# Redesigning a Minibinder Surface Against a Cupin Domain

The target is a cupin type-2 domain-containing protein from Pseudomonadota, and the sequence used here may be one domain of a longer protein. Cupins are known for a compact β-barrel fold. The binder is a minibinder of 94 residues.

Target sequence: MPDHGNLLRPLAVPAPEEVFETLLDLPGARIERIVSHGHASPEGFWYDQPQAEWVMVVQGEAVLAFDDGRQHKMRAGDWITIPAHCRHRVESTGPATVWLAVHCAPTP

Starting binder sequence: QRLLRAEISDERELARRHPELAERFARIAQARTPEEAMAVVREYFADDPAFAEERGLTVRPSTLKVPGILFISVRAEDPDGKVFPVTLAFDLNQ

A model of the two together, with the target as the first chain:
Amino acid sequence: MPDHGNLLRPLAVPAPEEVFETLLDLPGARIERIVSHGHASPEGFWYDQPQAEWVMVVQGEAVLAFDDGRQHKMRAGDWITIPAHCRHRVESTGPATVWLAVHCAPTP
Amino acid sequence: QRLLRAEISDERELARRHPELAERFARIAQARTPEEAMAVVREYFADDPAFAEERGLTVRPSTLKVPGILFISVRAEDPDGKVFPVTLAFDLNQ
């Protein structure tokens, strides 16, 4: 049976930590489902990742912040590609926020 | 009292597999205020990105504020997919 699922099921309940589920992990690509319930990055923390990340809000809402002071508000259906080494942080998430994230290894 | 709880999950396995990460998590778990905890997380991971990169670790800190309580967590995933969290809970009511 091929691996399969539903991004909206099961929905984790609120917890101190976000929930991460790896949906695909192949050479060159990793796909994750993330559930947030008001979670945000700690003050002063910035991601600086070697992999580009394509991320979509499947359900709920979120705000990303970038090192140049811009914010990107996202609701269900919104996506963004964050280039490798583009500094960003999660400013806020709403209740029952589900993300789909794709991480791509750098091309040689 | 500001700190309510500090927990490092799988601490013995963490120390065995990743002793330097365990030391950083132990220091984070000793933070007495939210400001100290966030500063240590920033120093250890945001200001030192080579630490995680050289070890193949994916480090994802987060906060969650609920009425009266602030949670600060750091989730580390190693190359084998093993997950090691540290979570602090602070009382926001003085």

The structures here are models, and every statement about better or worse binding is a computed prediction, not a laboratory measurement.

The site combines target strands, which supply Phe20, Arg30 and Glu32, with loops that supply Pro16, Glu17 and the run from Gly38 to Tyr47. It is a mixed surface: proline and aromatic rings lie beside acidic and basic side chains. In the starting model, helix 3 of the binder sits over target Pro42 to Phe45. Strand 2 runs past target Gly38 to Pro42 and also reaches target Phe20, Glu32 and Tyr47. Strands 3 and 4 cover target Pro16, Glu17, Phe20 and Arg30.

Each design below carries two edits to the running best, which at first is the starting binder. A pair is judged as a pair, so its result does not show what either edit does alone.

## 1. Pro61→Met and Thr63→Trp

Both positions are on strand 2. Pro61 packs against target Pro42 and Phe45. Thr63 pairs backbone to backbone with target Ala40, adds a side-chain hydrogen bond to that residue's backbone, and packs on target Pro42.

The design is predicted to be strongly deleterious, so the starting binder remains the running best. Met61 keeps both of its neighbours and gains a backbone hydrogen bond to target Tyr47. Trp63 keeps the backbone pairing and spreads over target Ala40, Pro42 and Glu43, but the side-chain hydrogen bond is gone. Binder Arg42 also loses its packing on target Gly44. These changes seem too small to explain so large a drop; the bulk of Trp63 may be part of the cause.

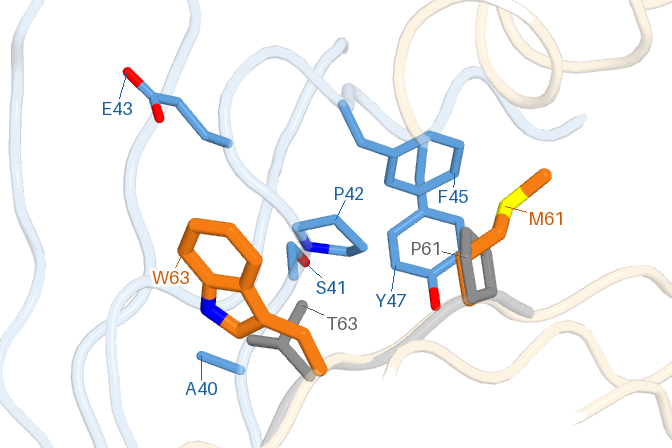
Close-up of Thr63→Trp and Pro61→Met, with the old side chains gray, the new ones orange, and target residues Ala40, Ser41, Pro42, Glu43, Phe45 and Tyr47 blue. In every panel, a dashed line is a polar contact in that particular model; the description keeps to bonds found in a majority of the models.

## 2. Ala46→Ser and Pro61→Ser

Ala46, on helix 3, packs on target Phe45. Pro61 touches the same ring from strand 2 and also rests on target Pro42. Both edits introduce a small hydroxyl-bearing side chain.

This design comes out far behind in the prediction and is not carried forward. The model finds no reliable placement for the binder, so there are no new contacts to interpret. One tentative inference is that a polar Ser61 suits the nonpolar faces of target Pro42 and Phe45 less well than proline does, but the pair leaves the share of each edit open.

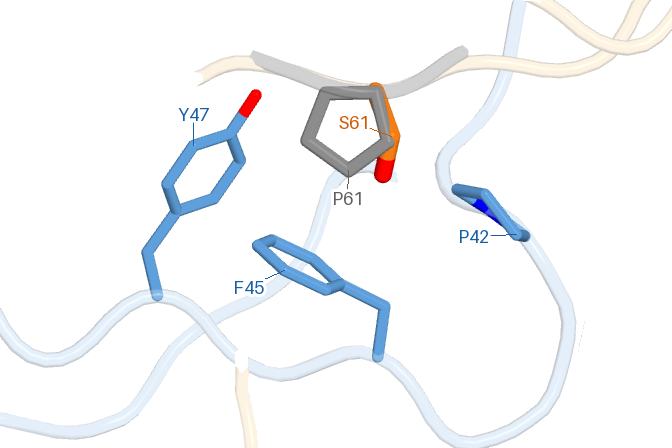
Close-up of Pro61→Ser, laid onto the earlier design's pose, with target residues Pro42, Phe45 and Tyr47.

## 3. Val41→Glu and Leu64→Phe

Val41 sits on helix 3 and only grazes target Phe45. Leu64, on strand 2, packs on target Gly38 and His39. The first edit brings in a negative charge, the second a larger, aromatic side chain.

The predicted effect is strongly negative, and the running best is unchanged. Again the binder has no dependable position on the target, so the contacts cannot say which edit matters more. Placing a charged Glu41 beside the aromatic ring of target Phe45 is a plausible contributor.

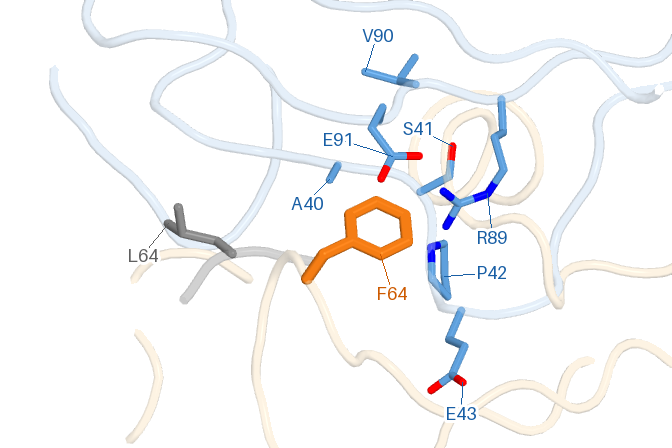
Close-up of Leu64→Phe, laid onto the earlier design's pose, with target residues Ala40, Ser41, Pro42, Glu43, Arg89, Val90 and Glu91.

## 4. Met38→Phe and Thr63→Val

Met38, on helix 3, packs on target Pro42 and Glu43. Thr63 has the contacts described in the first design: backbone pairing and a side-chain hydrogen bond with target Ala40, and packing on target Pro42.

Here the design ranks higher than the starting binder, and both edits are carried forward. Phe38 covers the same two target residues as Met38. Val63 gives up the side-chain hydrogen bond, keeps the backbone pairing, and now packs on target Ala40 as well as Pro42. A likely reason is that nonpolar side chains suit this patch of alanine and proline, though the two edits are not separated.

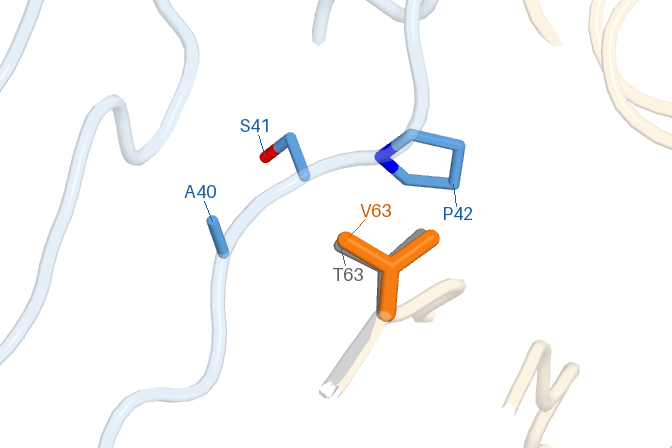
Close-up of Thr63→Val, with target residues Ala40, Ser41 and Pro42.

## 5. Phe38→Lys and Leu64→Ala

Phe38 packs on target Pro42 and Glu43, and Leu64 on target Gly38 and His39. One edit swaps an aromatic ring for a flexible, positively charged chain; the other trims a side chain.

The pair is predicted to be deleterious, and the running best stays in place. Lys38 makes no steady contact with the target, even though target Glu43 carries the opposite charge. Ala64 still touches target His39 but not Gly38. Binder Ser62 picks up packing on target His39, while Arg42 loses target Gly44 and Val63 loses target Ala40. The simplest inference is lost nonpolar contact at both edited positions.

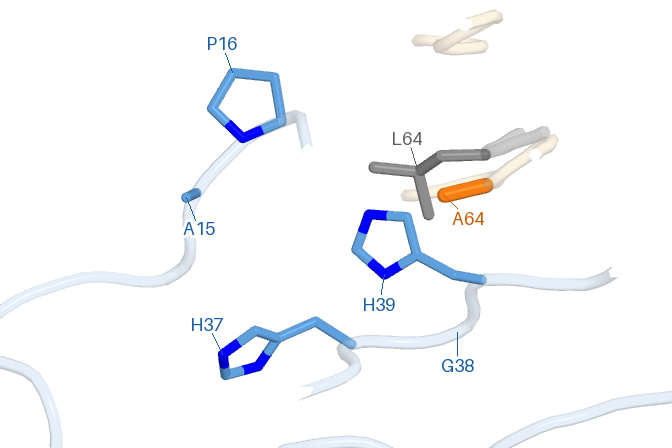
Close-up of Leu64→Ala, with target residues Ala15, Pro16, His37, Gly38 and His39.

## 6. Glu53→Arg and Arg60→Met

Glu53, on helix 4, just reaches target Pro50. Arg60, on strand 2, does more: it packs on target Phe20 and Tyr47 and forms a salt bridge with target Glu32, although target Arg30, of like charge, is close by.

The design falls far behind the running best and is set aside. Arg53 has no steady contact. Met60 still packs on target Phe20 and Tyr47, but, being uncharged, it cannot form the salt bridge. Binder Phe38 also loses target Glu43, and Arg42 loses target Gly44. Loss of the charge pairing with target Glu32 is a reasonable explanation, with the caveat that Glu53 changes too.

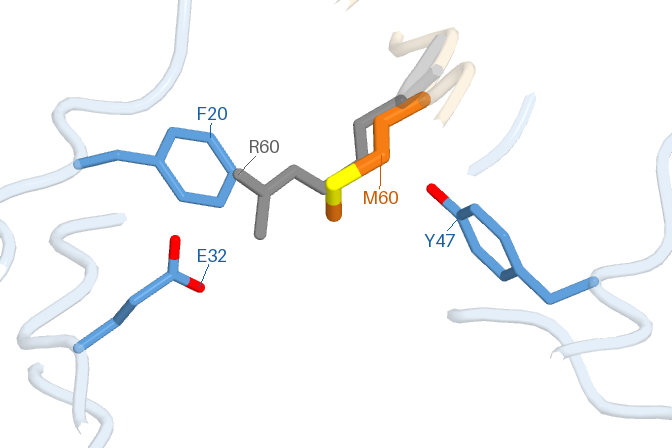
Close-up of Arg60→Met, with target residues Phe20, Glu32 and Tyr47.

## 7. Ala46→Arg and Glu77→Arg

Ala46 packs on target Phe45. Glu77, on strand 3, forms a salt bridge with target Arg30, with the like-charged target Glu32 nearby. Both edits add positive charge.

In the prediction this design ranks lower, so neither edit is kept. Arg46 does find partners: its side chain hydrogen-bonds to the backbone of target Gly44 and packs on target Phe45. Arg77 forms a salt bridge with target Asp25 but now lies close to target Arg30. Meanwhile, binder Arg60 loses both its salt bridge with target Glu32 and its packing on target Tyr47. The likely cost is this disturbed charge pattern, which the new polar contacts do not appear to repay.

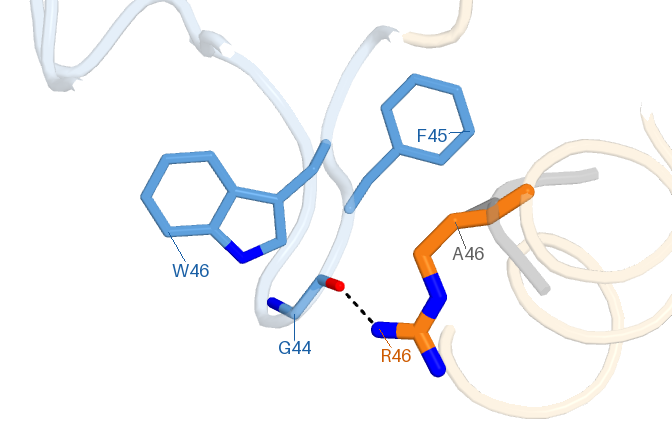
Close-up of Ala46→Arg, with target residues Gly44, Phe45 and Trp46.

## 8. Phe38→Trp and Ala46→Leu

Phe38 packs on target Pro42 and Glu43; Ala46 packs on target Phe45. Both edits enlarge nonpolar side chains on the same face of helix 3.

The predicted effect is negative, and large; the running best does not change. On paper the contacts look good. Trp38 packs on target Pro42 and Phe45 and makes a side-chain hydrogen bond to the backbone of target Glu43, while Leu46 still packs on target Phe45. The only listed loss is Arg42's packing on target Gly44. The contacts therefore do not account for the result, though too much added bulk is a possible reason.

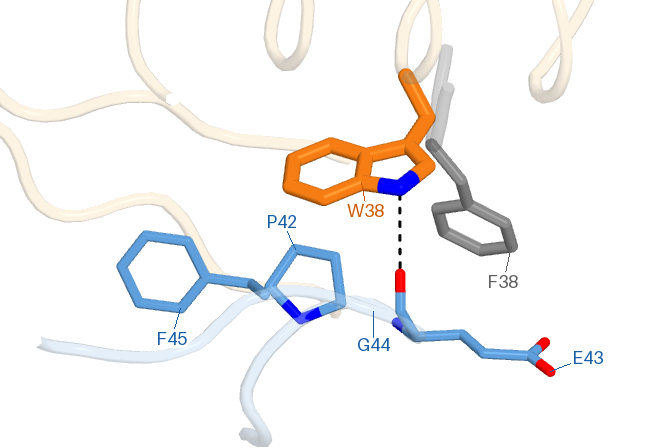
Close-up of Phe38→Trp, with target residues Pro42, Glu43, Gly44 and Phe45.

## 9. Phe45→Val and Leu64→Phe

The binder's own Phe45, on helix 3, grazes the target residue of the same name and number. Leu64 packs on target Gly38 and His39. One edit shortens an aromatic side chain, and the other creates one.

The design comes out behind in the prediction and is not carried forward. Even so, Val45 packs on target Phe45, and Phe64 spreads over target Pro14, Ala15, Pro16, His37 and His39. More neighbours do not mean a better rank here, and the contacts offer no clear reason why.

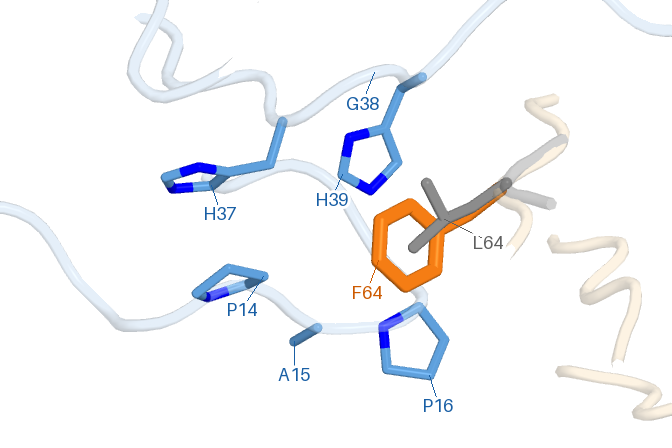
Close-up of Leu64→Phe, with target residues Pro14, Ala15, Pro16, His37, Gly38 and His39.

## 10. Ser62→Asp and Val63→Asp

Ser62 lightly touches target Pro16, Glu18, His39, Ala40 and Pro42. Its neighbour Val63 pairs with the backbone of target Ala40 and packs on target Ala40 and Pro42. The edits put two negative charges side by side on strand 2.

This pair is predicted to be highly deleterious, and the running best stands. The model gives no trustworthy placement of the binder. A likely reason is charge: Asp62 would lie near the negative target Glu18, and Asp63 would face a nonpolar patch.

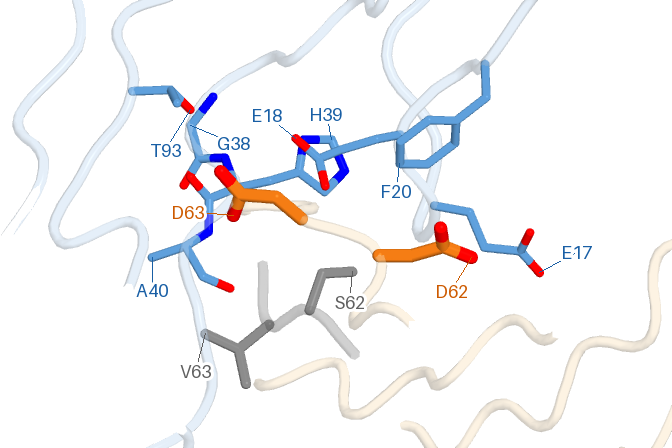
Close-up of Val63→Asp and Ser62→Asp, laid onto the earlier design's pose, with target residues Glu17, Glu18, Phe20, Gly38, His39, Ala40 and Thr93.

## 11. Phe38→Asn and Arg42→Tyr

Both residues are on helix 3. Phe38 packs on target Pro42 and Glu43, and Arg42 packs on target Gly44.

The running best stays ahead, as this design ranks lower. Asn38 only skims target Pro42 and Glu43, and Tyr42 has equally light contact with target Gly44. Replacing the Phe38 ring with a small polar side chain probably weakens the packing, but the change at position 42 may contribute as much.

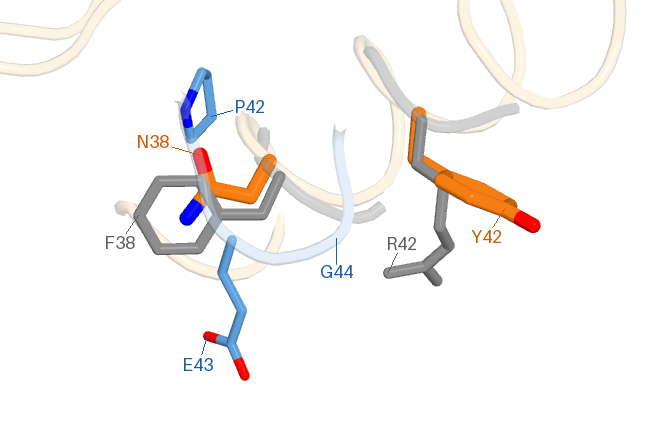
Close-up of Phe38→Asn and Arg42→Tyr, with target residues Pro42, Glu43 and Gly44.

## 12. Phe38→Leu and Glu53→Ala

Phe38 has the same two partners, target Pro42 and Glu43. Glu53 makes slight contact with target Pro50. Leucine keeps position 38 nonpolar but removes the aromatic ring.

Its predicted effect is negative, and neither edit is retained. Leu38 packs on target Pro42 but no longer on Glu43, Ala53 has no steady contact, and Arg42 loses target Gly44. The smaller contact area is the likely reason, shared in unknown proportion between the two positions.

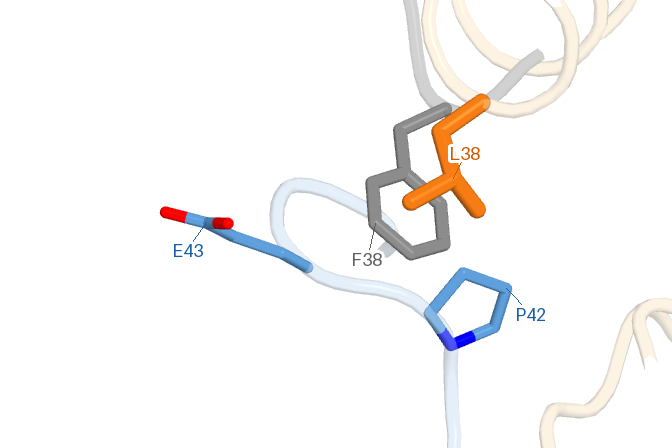
Close-up of Phe38→Leu, with target residues Pro42 and Glu43.

## 13. Thr58→Val and Arg60→Gln

Thr58, on strand 2, has no steady contact with the target. Arg60 packs on target Phe20 and Tyr47 and forms the salt bridge with target Glu32. Glutamine is polar, like arginine, but uncharged.

Far below the running best is where the prediction places this design, and it goes no further. Val58 still has no steady contact. Gln60 packs on target Phe20 alone, losing both target Tyr47 and the salt bridge. Since position 58 is away from the target, the lost charge at position 60 is the likelier cause, although an indirect effect of Val58 cannot be excluded.

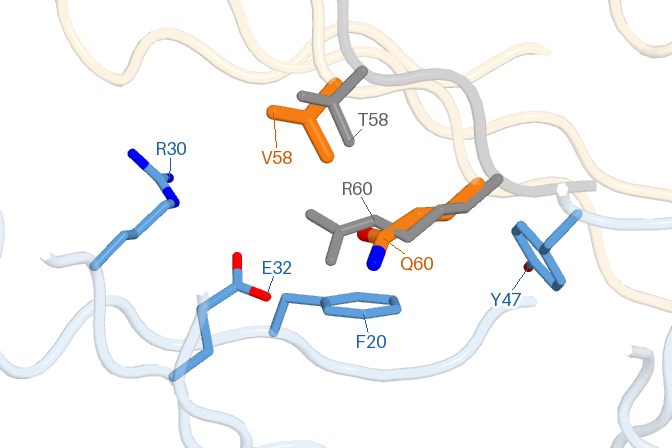
Close-up of Arg60→Gln and Thr58→Val, with target residues Phe20, Arg30, Glu32 and Tyr47.

## 14. Phe38→Tyr and Phe71→Asn

Phe38 packs on target Pro42 and Glu43. Phe71, on strand 3, packs on target Pro16. The first edit adds a hydroxyl to an aromatic ring; the second replaces a ring with a small polar side chain.

The pair is predicted to be about neutral, and the running best is kept as it was. Tyr38 packs on the same two residues, and Asn71 still packs on target Pro16. Binder Thr87 trades its hydrogen bond to target Glu17 for packing on it. The preserved contacts fit the unchanged rank, though two opposing effects could also cancel.

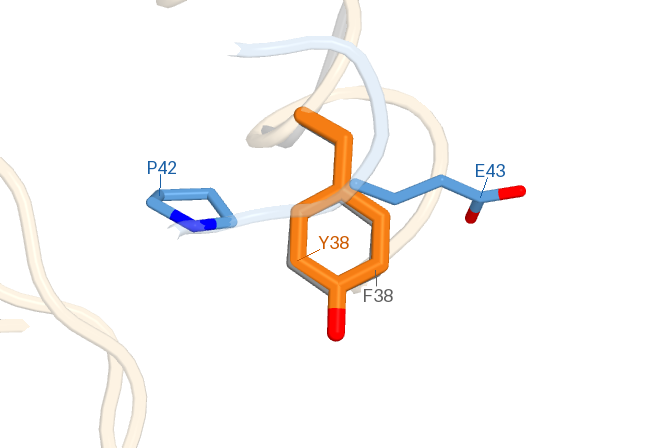
Close-up of Phe38→Tyr, with target residues Pro42 and Glu43.

## 15. Ala46→Val and Ser62→Glu

Ala46 packs on target Phe45, and Ser62 brushes target Pro16, Glu18, His39, Ala40 and Pro42. The edits add a little nonpolar bulk on helix 3 and a negative charge on strand 2.

The design is predicted to be severely deleterious, leaving the running best untouched. No reliable placement emerges from the model. Repulsion between Glu62 and the like-charged target Glu18 is a plausible reason, but Val46 may also play a part.

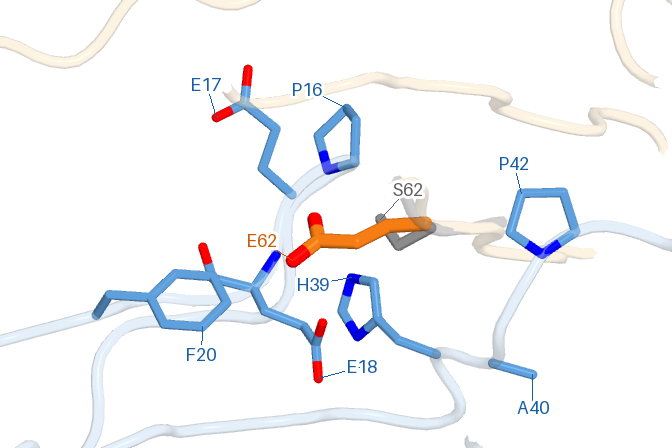
Close-up of Ser62→Glu, laid onto the earlier design's pose, with target residues Pro16, Glu17, Glu18, Phe20, His39, Ala40 and Pro42.

## 16. Ala46→Ser and Pro61→Ala

Ala46 packs on target Phe45. In the running best, Pro61 packs on target Pro42, Phe45 and Tyr47. Both replacements are small: one polar, one nonpolar.

This design comes out ahead in the prediction and becomes the new running best, with both edits carried forward. Ser46 still packs on target Phe45, and its side chain hydrogen-bonds to the backbone of target Trp46. Ala61 keeps target Pro42 and Phe45, and its backbone hydrogen-bonds to target Tyr47. Nearby, binder Val41 and Phe45 now pack on target Phe45, and Pro49 on target Asp48. Added hydrogen bonds without loss of the nonpolar packing on target Phe45 are a likely reason.

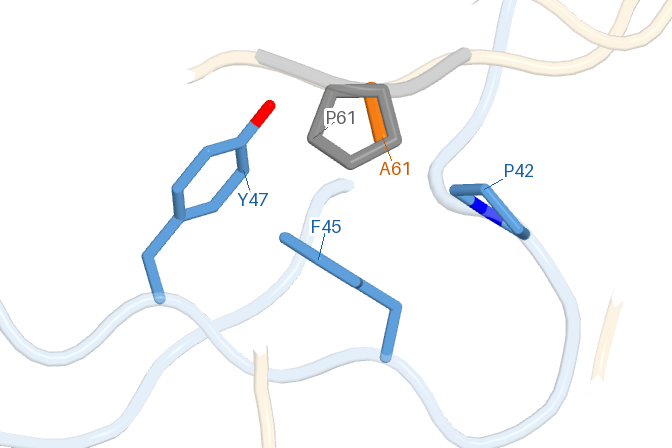
Close-up of Pro61→Ala, with target residues Pro42, Phe45 and Tyr47.

## 17. Phe38→His and Val63→Asn

Phe38 packs on target Pro42 and Glu43. Val63 pairs with the backbone of target Ala40 and packs on target Ala40 and Pro42. Both edits make the side chain more polar.

The prediction shows no real difference, and the running best is retained. His38 packs on the same two target residues. Asn63 keeps the backbone pairing and target Pro42 but loses its packing on target Ala40. The largely preserved contacts are consistent with a neutral result.

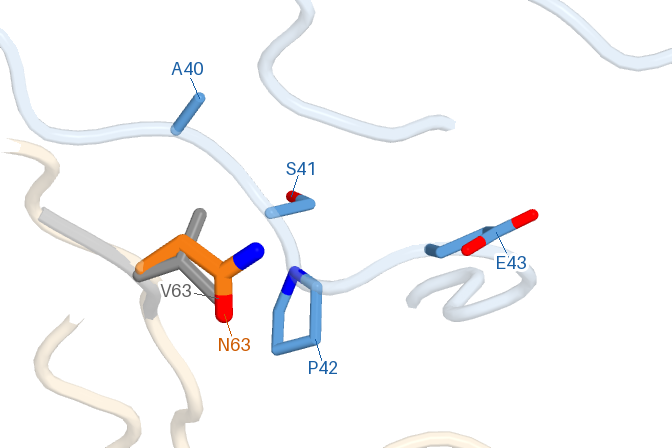
Close-up of Val63→Asn, with target residues Ala40, Ser41, Pro42 and Glu43.

## The resulting design

The overall best is the design from section 16. It differs from the starting binder by Met38→Phe, Ala46→Ser, Pro61→Ala and Thr63→Val, and it is predicted to rank far higher.

Final binder sequence: QRLLRAEISDERELARRHPELAERFARIAQARTPEEAFAVVREYFSDDPAFAEERGLTVRASVLKVPGILFISVRAEDPDGKVFPVTLAFDLNQ

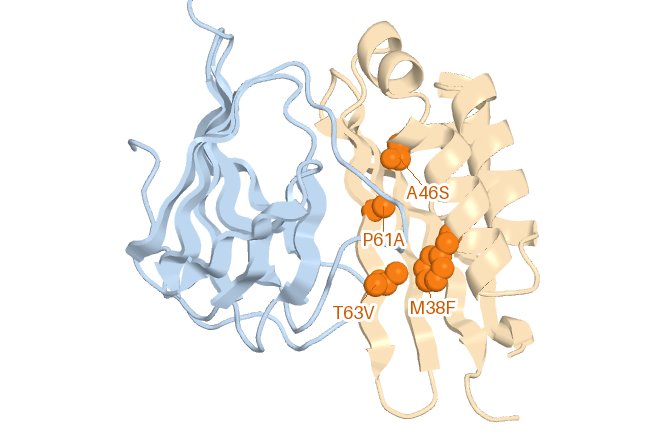
The whole final complex, with the target pale blue, the binder pale orange, and the side chains that differ from the start as orange spheres.

## What this target wants from a binder

The predictions favor a helix over target Pro42 to Phe45, with a strand alongside that pairs with the backbone of target Ala40. Because every edit was made in a pair, these lessons are tendencies rather than isolated effects.

On the helix, position 38 favors a ring of moderate size. Phe is in the best design, and Tyr and His hold level with it, while designs with Lys, Asn, Leu or the larger Trp rank lower. Position 46 favors a small side chain: Ala serves, and Ser appears in the best design, although Ser46 fails alongside Ser61 in the starting background. Arg, Leu and Val there all belong to lower-ranked designs. Arg42 and Val41 are best left alone on present evidence.

On the strand, Arg60 looks most valuable, as it joins aromatic packing to a salt bridge with target Glu32; both designs with an uncharged replacement fall far behind. Position 61 favors a compact nonpolar residue, Ala or Pro, over Ser or Met. Position 62 should avoid negative charge near target Glu18. Position 63 accepts Val or Asn, but designs with Asp or Trp do poorly. Leu64 outranks both the smaller Ala and the larger Phe.

At the edge, Glu77 suits target Arg30, and reversing its charge accompanies a lower rank. Position 71 seems more tolerant. Above all, the predictions favor matched charges and side chains of fitting size over a simple increase in contacts.